Design review of a nanobody against the bacterial quinol monooxygenase YgiN

Target sequence, YgiN: MSQLTVIATMRAKPGKEADLQEHLLRLVPQTRTEAGCIDYDLHRLQEDPSVFVMYENWVDRGELDKHLQMPYMRAFGAALPDLLRSPLELQMLDTLSTPRA

Starting nanobody sequence: QVQLQESGGGLVQPGGSLRLSCAASGFDKNYPPSSWVRQAPGEGREWVSGINYDGDIIDYADSVKGRFTIARDNVKNTLYLLMDSLKSDDTAVYYCAKTLFIGFVGSDNGFASWGQGTQVTVSS

This is the structural model for those sequences.
Amino acid sequence: MSQLTVIATMRAKPGKEADLQEHLLRLVPQTRTEAGCIDYDLHRLQEDPSVFVMYENWVDRGELDKHLQMPYMRAFGAALPDLLRSPLELQMLDTLSTPRA
Amino acid sequence: QVQLQESGGGLVQPGGSLRLSCAASGFDKNYPPSSWVRQAPGEGREWVSGINYDGDIIDYADSVKGRFTIARDNVKNTLYLLMDSLKSDDTAVYYCAKTLFIGFVGSDNGFASWGQGTQVTVSS
């Protein structure tokens, strides 16, 4: 269990749902090129389509930290005040179940 | 959640030094990067410096490079800003904050959290 699992939750302002989705989709291919990125998968909450979730697995915390300071991540961060109605939530998870073989 | 308490401000002459401290409750290894920001009278907030949890990603605003040093002590859950060669332009209320991204302050939708701050006044 050396991986770091991360859940990032983003809640769009009314009328900004499509713009937020477009921003998040552009992050996916760029983030997946990072050597420390194991998984980076975008989701939307079924019951509230203004809520987006990035499911992430990283080699370790240091690789996540490098990711967050990449130029494209900093650019995304600068756009967030126009896109989100509430602060971005980042949850780091301990994996308790045995990984699949 | 995390409560932040800044201290160490005061009145100092130009060229003087101060060390600011930020005590935090609720810090843990999941705490996002930490920053110092400042707000001069009648101005917006200015990002001053940031440091990640491990202390290996550090940045400074150009206006303070070479004069200010940021550090953190993860055992004591304390963030520091050592300010040397202080100038009148450094006069401001200084805040510590948790910020998801190092290098900017906005109308934050990240992890930013602000206390009452500590006043630094540089005058002769």

The site on YgiN takes in helical residues between R61 and P81, a loop from L84 to L88, and the strand residues L90 and M92. Numbering runs sequentially along each chain and follows no antibody scheme. Every structure and binding effect described here comes from computation, and none is measured.

In the starting design, the binder's CDR3 sets F101 against target L68, M73 and G77, L100 against target L88, and F104 against target G77 and A78. Binder L100 and I102 both make backbone hydrogen bonds to target Q69. In CDR2, Y53 lies on target R61, while three residues gather around target D65: N52 hydrogen-bonds to it, I57 rests on it, and D54 brings a like charge close. Each candidate is built from and compared with the best design so far, called the reference.

The first candidate combines N30D, F101L and F111W, which in this model appear to leave the nanobody worse at binding. In the reference, N30 only grazes target R61 and M92, and F111 grazes target L88, whereas F101 is seated against the helical surface. The candidate cannot be placed reliably. Losing the ring at 101 is a plausible cause, though the three substitutions cannot be separated.

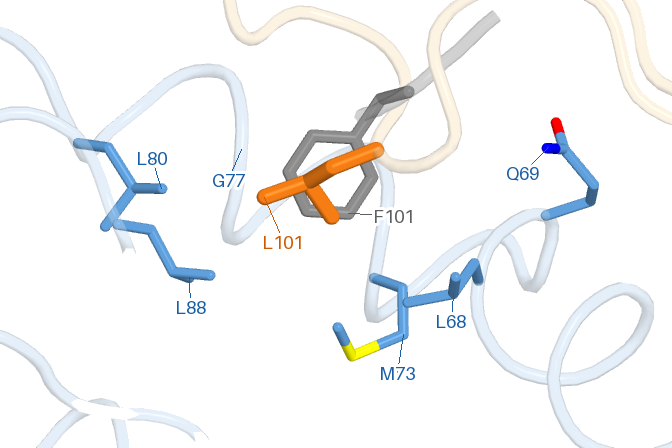
F101L, with the old side chain in gray, the new one in orange, and target residues including L68, M73 and G77 in blue. Dashes in these pictures mark polar contacts in a single prediction; the description keeps to bonds found in a majority of the models.

In silico, affinity with L100K and F101H declines relative to the reference. The original pair covers target L88, L68, M73 and G77, and no dependable pose emerges for the replacements. A charged lysine and a polar histidine probably suit this nonpolar patch poorly, since burying them means stripping away water.

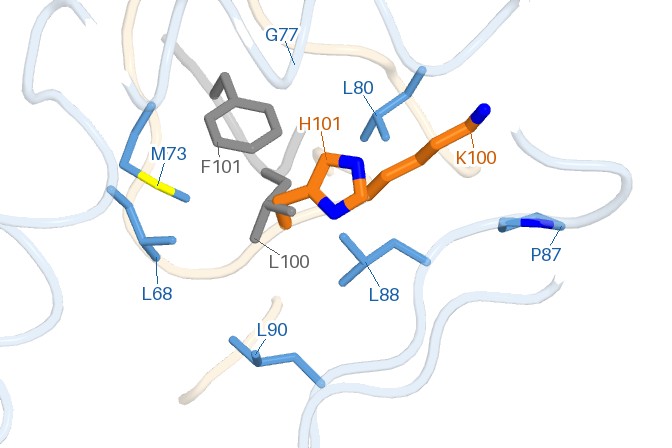
L100K and F101H, laid onto the reference pose, near target L68, M73, G77 and L88.

For I102F with N109T, the prediction is a large improvement, and this candidate becomes the reference. F102 does what isoleucine does, lying against target Q69 and making a backbone hydrogen bond to it. N109 brushes target L80, P81 and the loop from L84 to L88, while T109 brushes only G77 and L80. Threonine's methyl group may suit that nonpolar spot, but the contacts neither explain so large a gain nor assign it to one substitution.

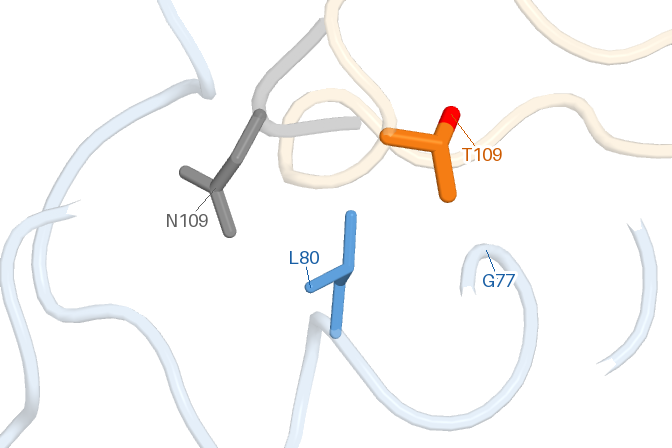
N109T beside target G77 and L80, with the old binder laid onto the new pose.

The candidate carrying F104R and D108P shows sharply reduced predicted binding. In the reference, F104 rests on target A78 and D108 on target P81; with the substitutions, the binding geometry is uncertain. Arginine brings a charge to a nonpolar contact and proline restricts the backbone, so either could unsettle CDR3.

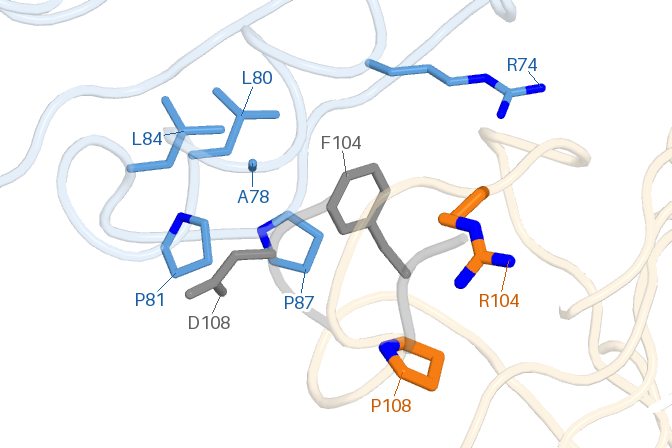
F104R and D108P, laid onto the reference pose, near target R74, A78 and P81.

When I57Y, F102M and S107D are applied, binding is expected to weaken greatly. Beforehand, I57 lies across target D65 and K66, F102 meets target Q69, and S107 skims target P87. There is no trustworthy pose from which to read new contacts. A bulkier residue at 57 and the loss of the ring at 102 are both possible causes.

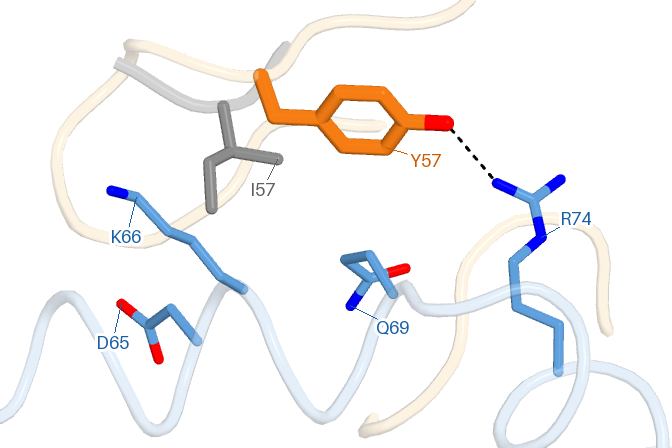
I57Y with target D65, K66, Q69 and R74.

In this model, I57R and L100Y appear to make the nanobody much worse at binding. Arginine might in principle pair with target D65, but the reference's I57 also touches the positively charged K66. Binder L100 fits against target L68 and L88, where tyrosine may be too large. Both ideas remain inferences, because the candidate has no reliable placement.

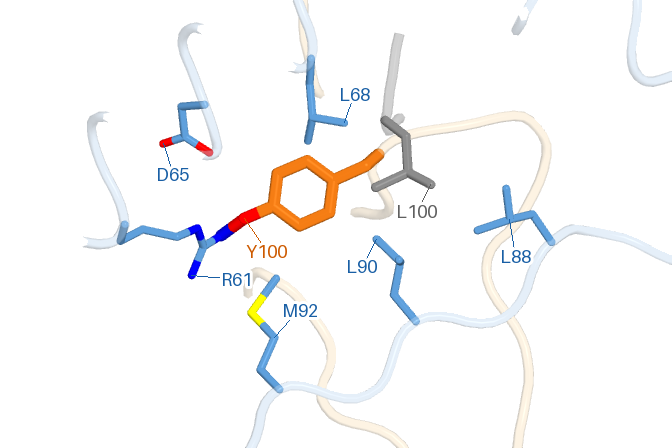
L100Y among target residues including L68, L88 and L90.

Computed affinity for Y53F, F101Y and F104H together falls far below the reference. Y53 has only a glancing contact with target D65, while F101 and F104 both meet nonpolar parts of the helical surface. Again the complex is not predicted with confidence. Tyrosine keeps the ring at 101, so either its added hydroxyl is unwelcome or the other substitutions do the damage.

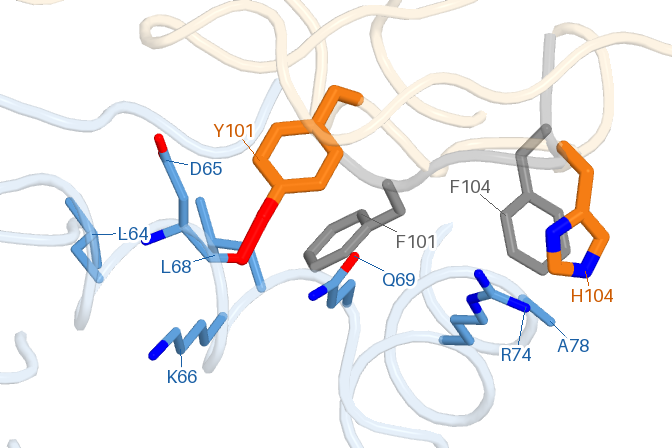
F101Y and F104H with target residues including L68, Q69, R74 and A78.

For L100D, F101V and D108E, the predicted result is a large setback. The reference residues cover target L68, M73, G77, L88 and P81, and their replacements yield no credible pose. Aspartate puts a charge beside the target's leucines and valine has far less reach than phenylalanine, which together probably undo the hydrophobic center of the interface.

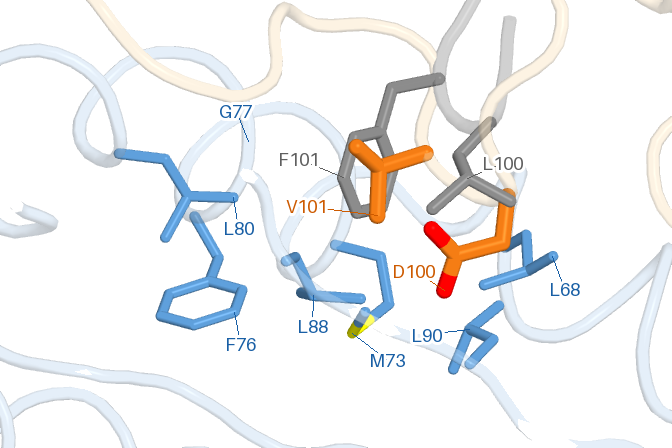
L100D and F101V near target L68, M73, G77 and L88.

The candidate with Y31R, L100I and S107E shows essentially unchanged predicted binding, and the reference stays. Binder Y31 lies against target L90 and hydrogen-bonds to its backbone, whereas R31 merely grazes target R61. I100 keeps leucine's contacts with target L68, L88 and Q69 and adds L90. E107, like serine, hardly meets target P87. Elsewhere, binder F101 gains target L88 and binder D108 gains target L80. Isoleucine seems acceptable at 100, although gains and losses may be cancelling.

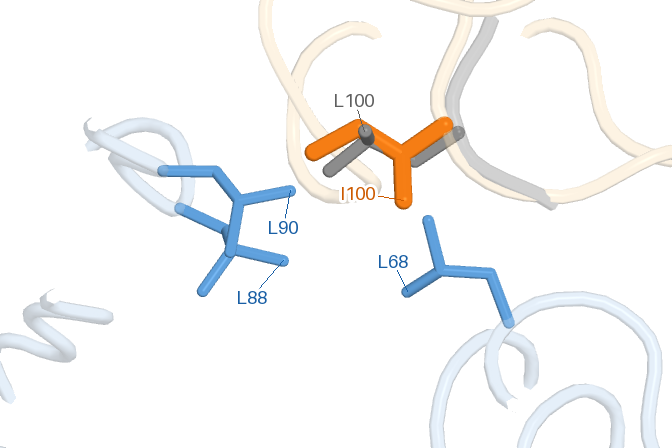
L100I with target L68, L88 and L90.

With L100P and F104M, the modelled hold on the target weakens. P100 retains the backbone hydrogen bond to target Q69 but gives up the packing against L68 and L88. M104 only brushes target G77, where phenylalanine rests on A78. Binder F101 picks up target L80 and L88, which apparently does not make up for the nonpolar contact lost.

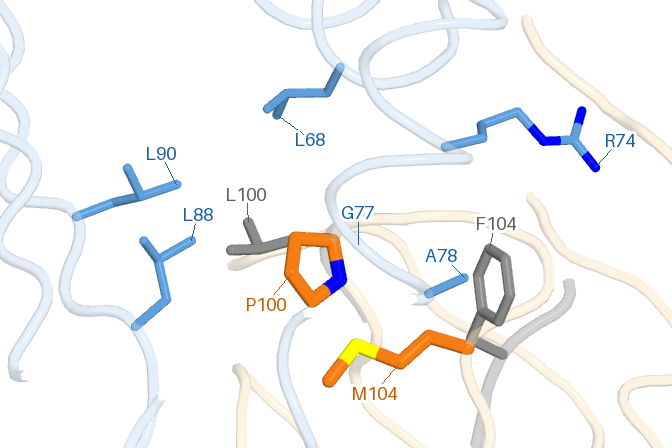
L100P and F104M near target L68, G77, A78 and L88.

In this model, F104S, D108N and G110N appear to leave the nanobody better at binding, and all three pass into the new reference. Where D108 simply leans on target P81, N108 hydrogen-bonds to the backbone of target L84, lies along S86 and P87, and forms a backbone-to-backbone hydrogen bond with L88. Binder F101 also gains target L88. S104 only skims target R74, G77 and A78, and N110 has no lasting contact in place of glycine's faint one with L88. N108 is the likeliest contributor, since its amide can donate a hydrogen bond that aspartate's carboxylate cannot, but no candidate isolates it.

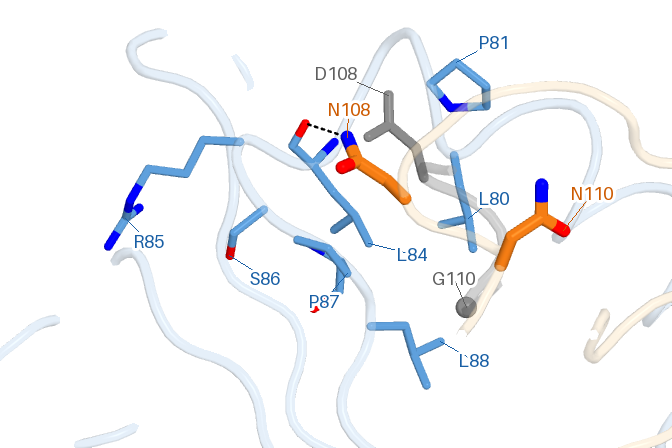
D108N and G110N beside target L80, P81 and L84 through L88.

In silico, affinity with F101I and G103L drops far below the new reference. F101 now spans target L68, M73, G77 and L88, and G103 sits just within reach of target R74. The candidate has no dependable pose. Isoleucine may fail to fill the space of the ring, and leucine may crowd a position that needs glycine's small size or flexibility.

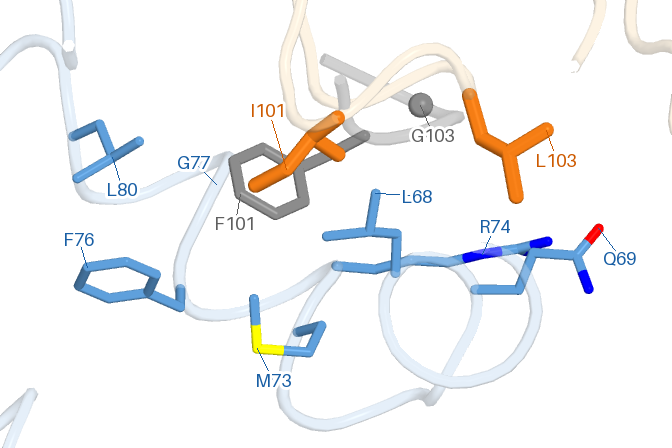
F101I and G103L near target L68, M73, R74 and G77.

For N108Q with N110F, the prediction is a major setback. Q108 lies on target L80 and P81 and loses asparagine's hydrogen bonds to the target loop, while position 110 has no steady contact before or after. Binder N30 and Y31 lose their backbone hydrogen bonds to target R61, and F101 loses target L88, although Y31 gains target M92. Glutamine offers the same amide one carbon farther out, which suggests that length matters at 108.

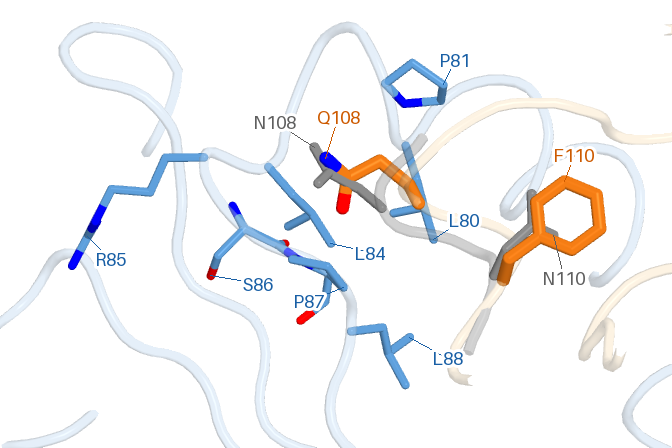
N108Q and N110F with target residues including L80, P81, L84 and L88.

The candidate carrying L100V and N108E shows reduced predicted binding. V100 keeps the backbone hydrogen bond to target Q69 and trades L88 for L68 and L90. E108 retains only a light touch on target P87, with no hydrogen bond to L84 or L88. Since valine still packs, the lost grip on the loop seems the likelier cause.

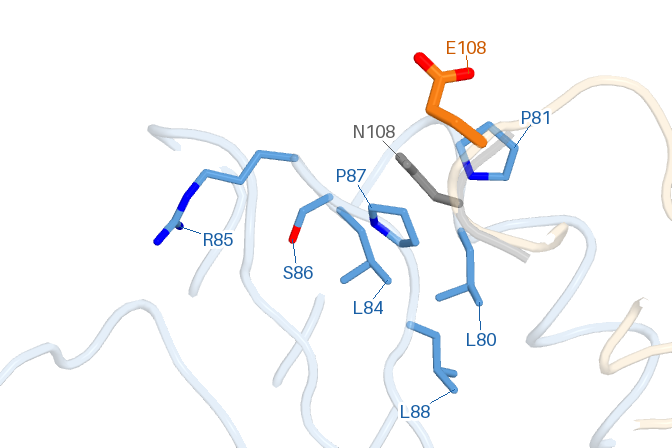
N108E beside target L80, P81 and L84 through L88.

When F102L, N108P and N110Y are applied, binding is predicted to weaken markedly. L102 preserves phenylalanine's contact with target Q69 and its backbone hydrogen bonds to Q69 and R74, and Y110, like asparagine, finds no stable partner. P108 lies against target L80, P81, L84, S86 and P87 but makes neither of asparagine's hydrogen bonds, and binder F101 loses target L88. Proline has no hydrogen-bond donor, and its broad packing appears to be a poor substitute.

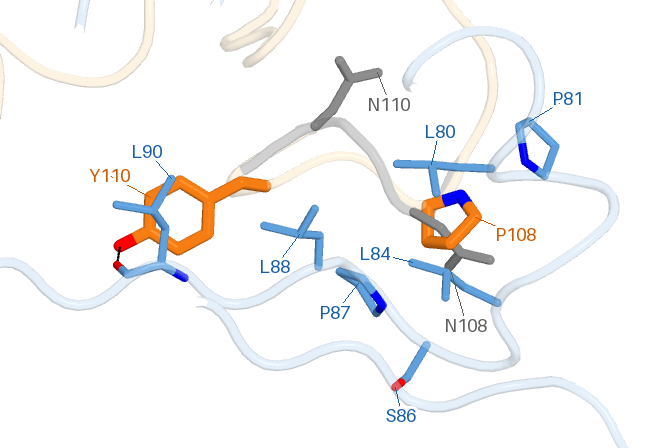
N108P and N110Y near target L80, P81, L84, S86 and P87.

In this model, I57K, N108E and T109Q appear to leave the nanobody far worse at binding. K57 leaves target D65 and K66 to lie against Q69 and hydrogen-bond to it. E108 again gives up the loop hydrogen bonds and just grazes target P87, while Q109 meets target L80 and P87 instead of G77 and L80. The whole pose shifts, breaking the salt bridge from binder D59 to target R74 and the backbone hydrogen bonds from binder Y31 to target R61 and binder L100 to target Q69. New packing of binder N30 and Y53 against target R61, and of Y31 against target M92, evidently does not compensate.

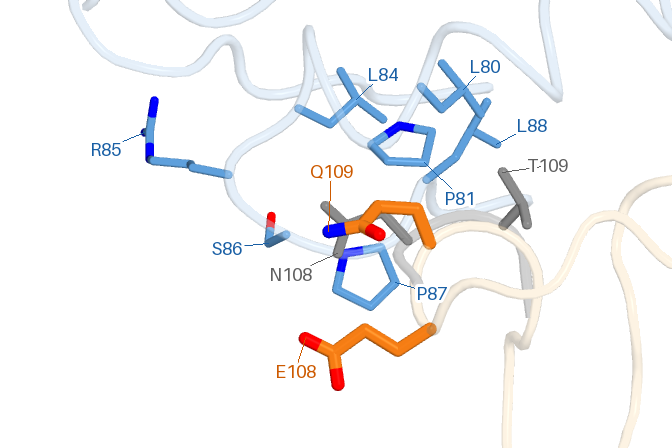
N108E and T109Q with target residues including L80, L84, P87 and L88.

The best design overall carries I102F, F104S, D108N, N109T and G110N. It is predicted to bind far better than the starting nanobody, and its interface is modelled with confidence.

Final nanobody sequence: QVQLQESGGGLVQPGGSLRLSCAASGFDKNYPPSSWVRQAPGEGREWVSGINYDGDIIDYADSVKGRFTIARDNVKNTLYLLMDSLKSDDTAVYYCAKTLFFGSVGSNTNFASWGQGTQVTVSS

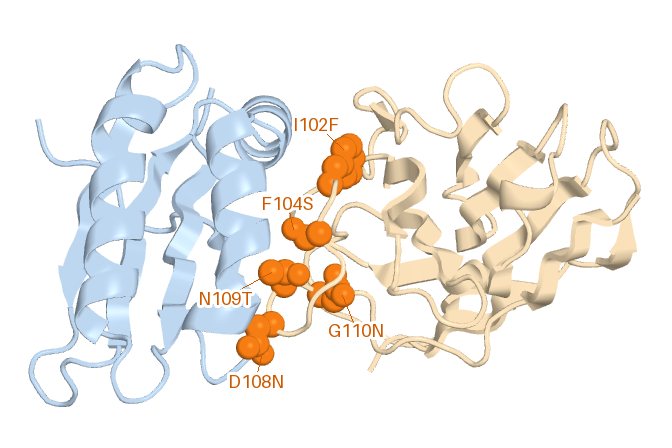
The whole final complex, with the target in pale blue, the binder in pale orange, and the side chains that differ from the start as orange spheres.

The predictions favor a binder whose CDR3 covers the target's nonpolar patch and hydrogen-bonds to the neighboring loop. On the patch, they favor phenylalanine at binder position 101, against target L68, M73, G77 and L88, and a medium aliphatic residue such as leucine or isoleucine at 100. Every candidate that replaces F101 loses a reliable pose, though each also carries other substitutions. On the loop, they favor asparagine at 108, which reaches the backbone of target L84 and L88. F102 and T109 are favored as a pair, the first making backbone hydrogen bonds to target Q69 and R74 and the second resting on target G77 and L80.

Around this center, the favored design keeps binder N30 and Y31 on target R61, binder N52 and I57 on target D65, and binder D59 paired with target R74. Position 104 can be as small as serine, and 110 supplies no steady contact. With the caution that the substitutions all come in groups, the predictions argue against charge, proline or a bulky ring at 100, any of the tested replacements for F101, tyrosine or a positive charge at 57, and glutamine, glutamate or proline at 108.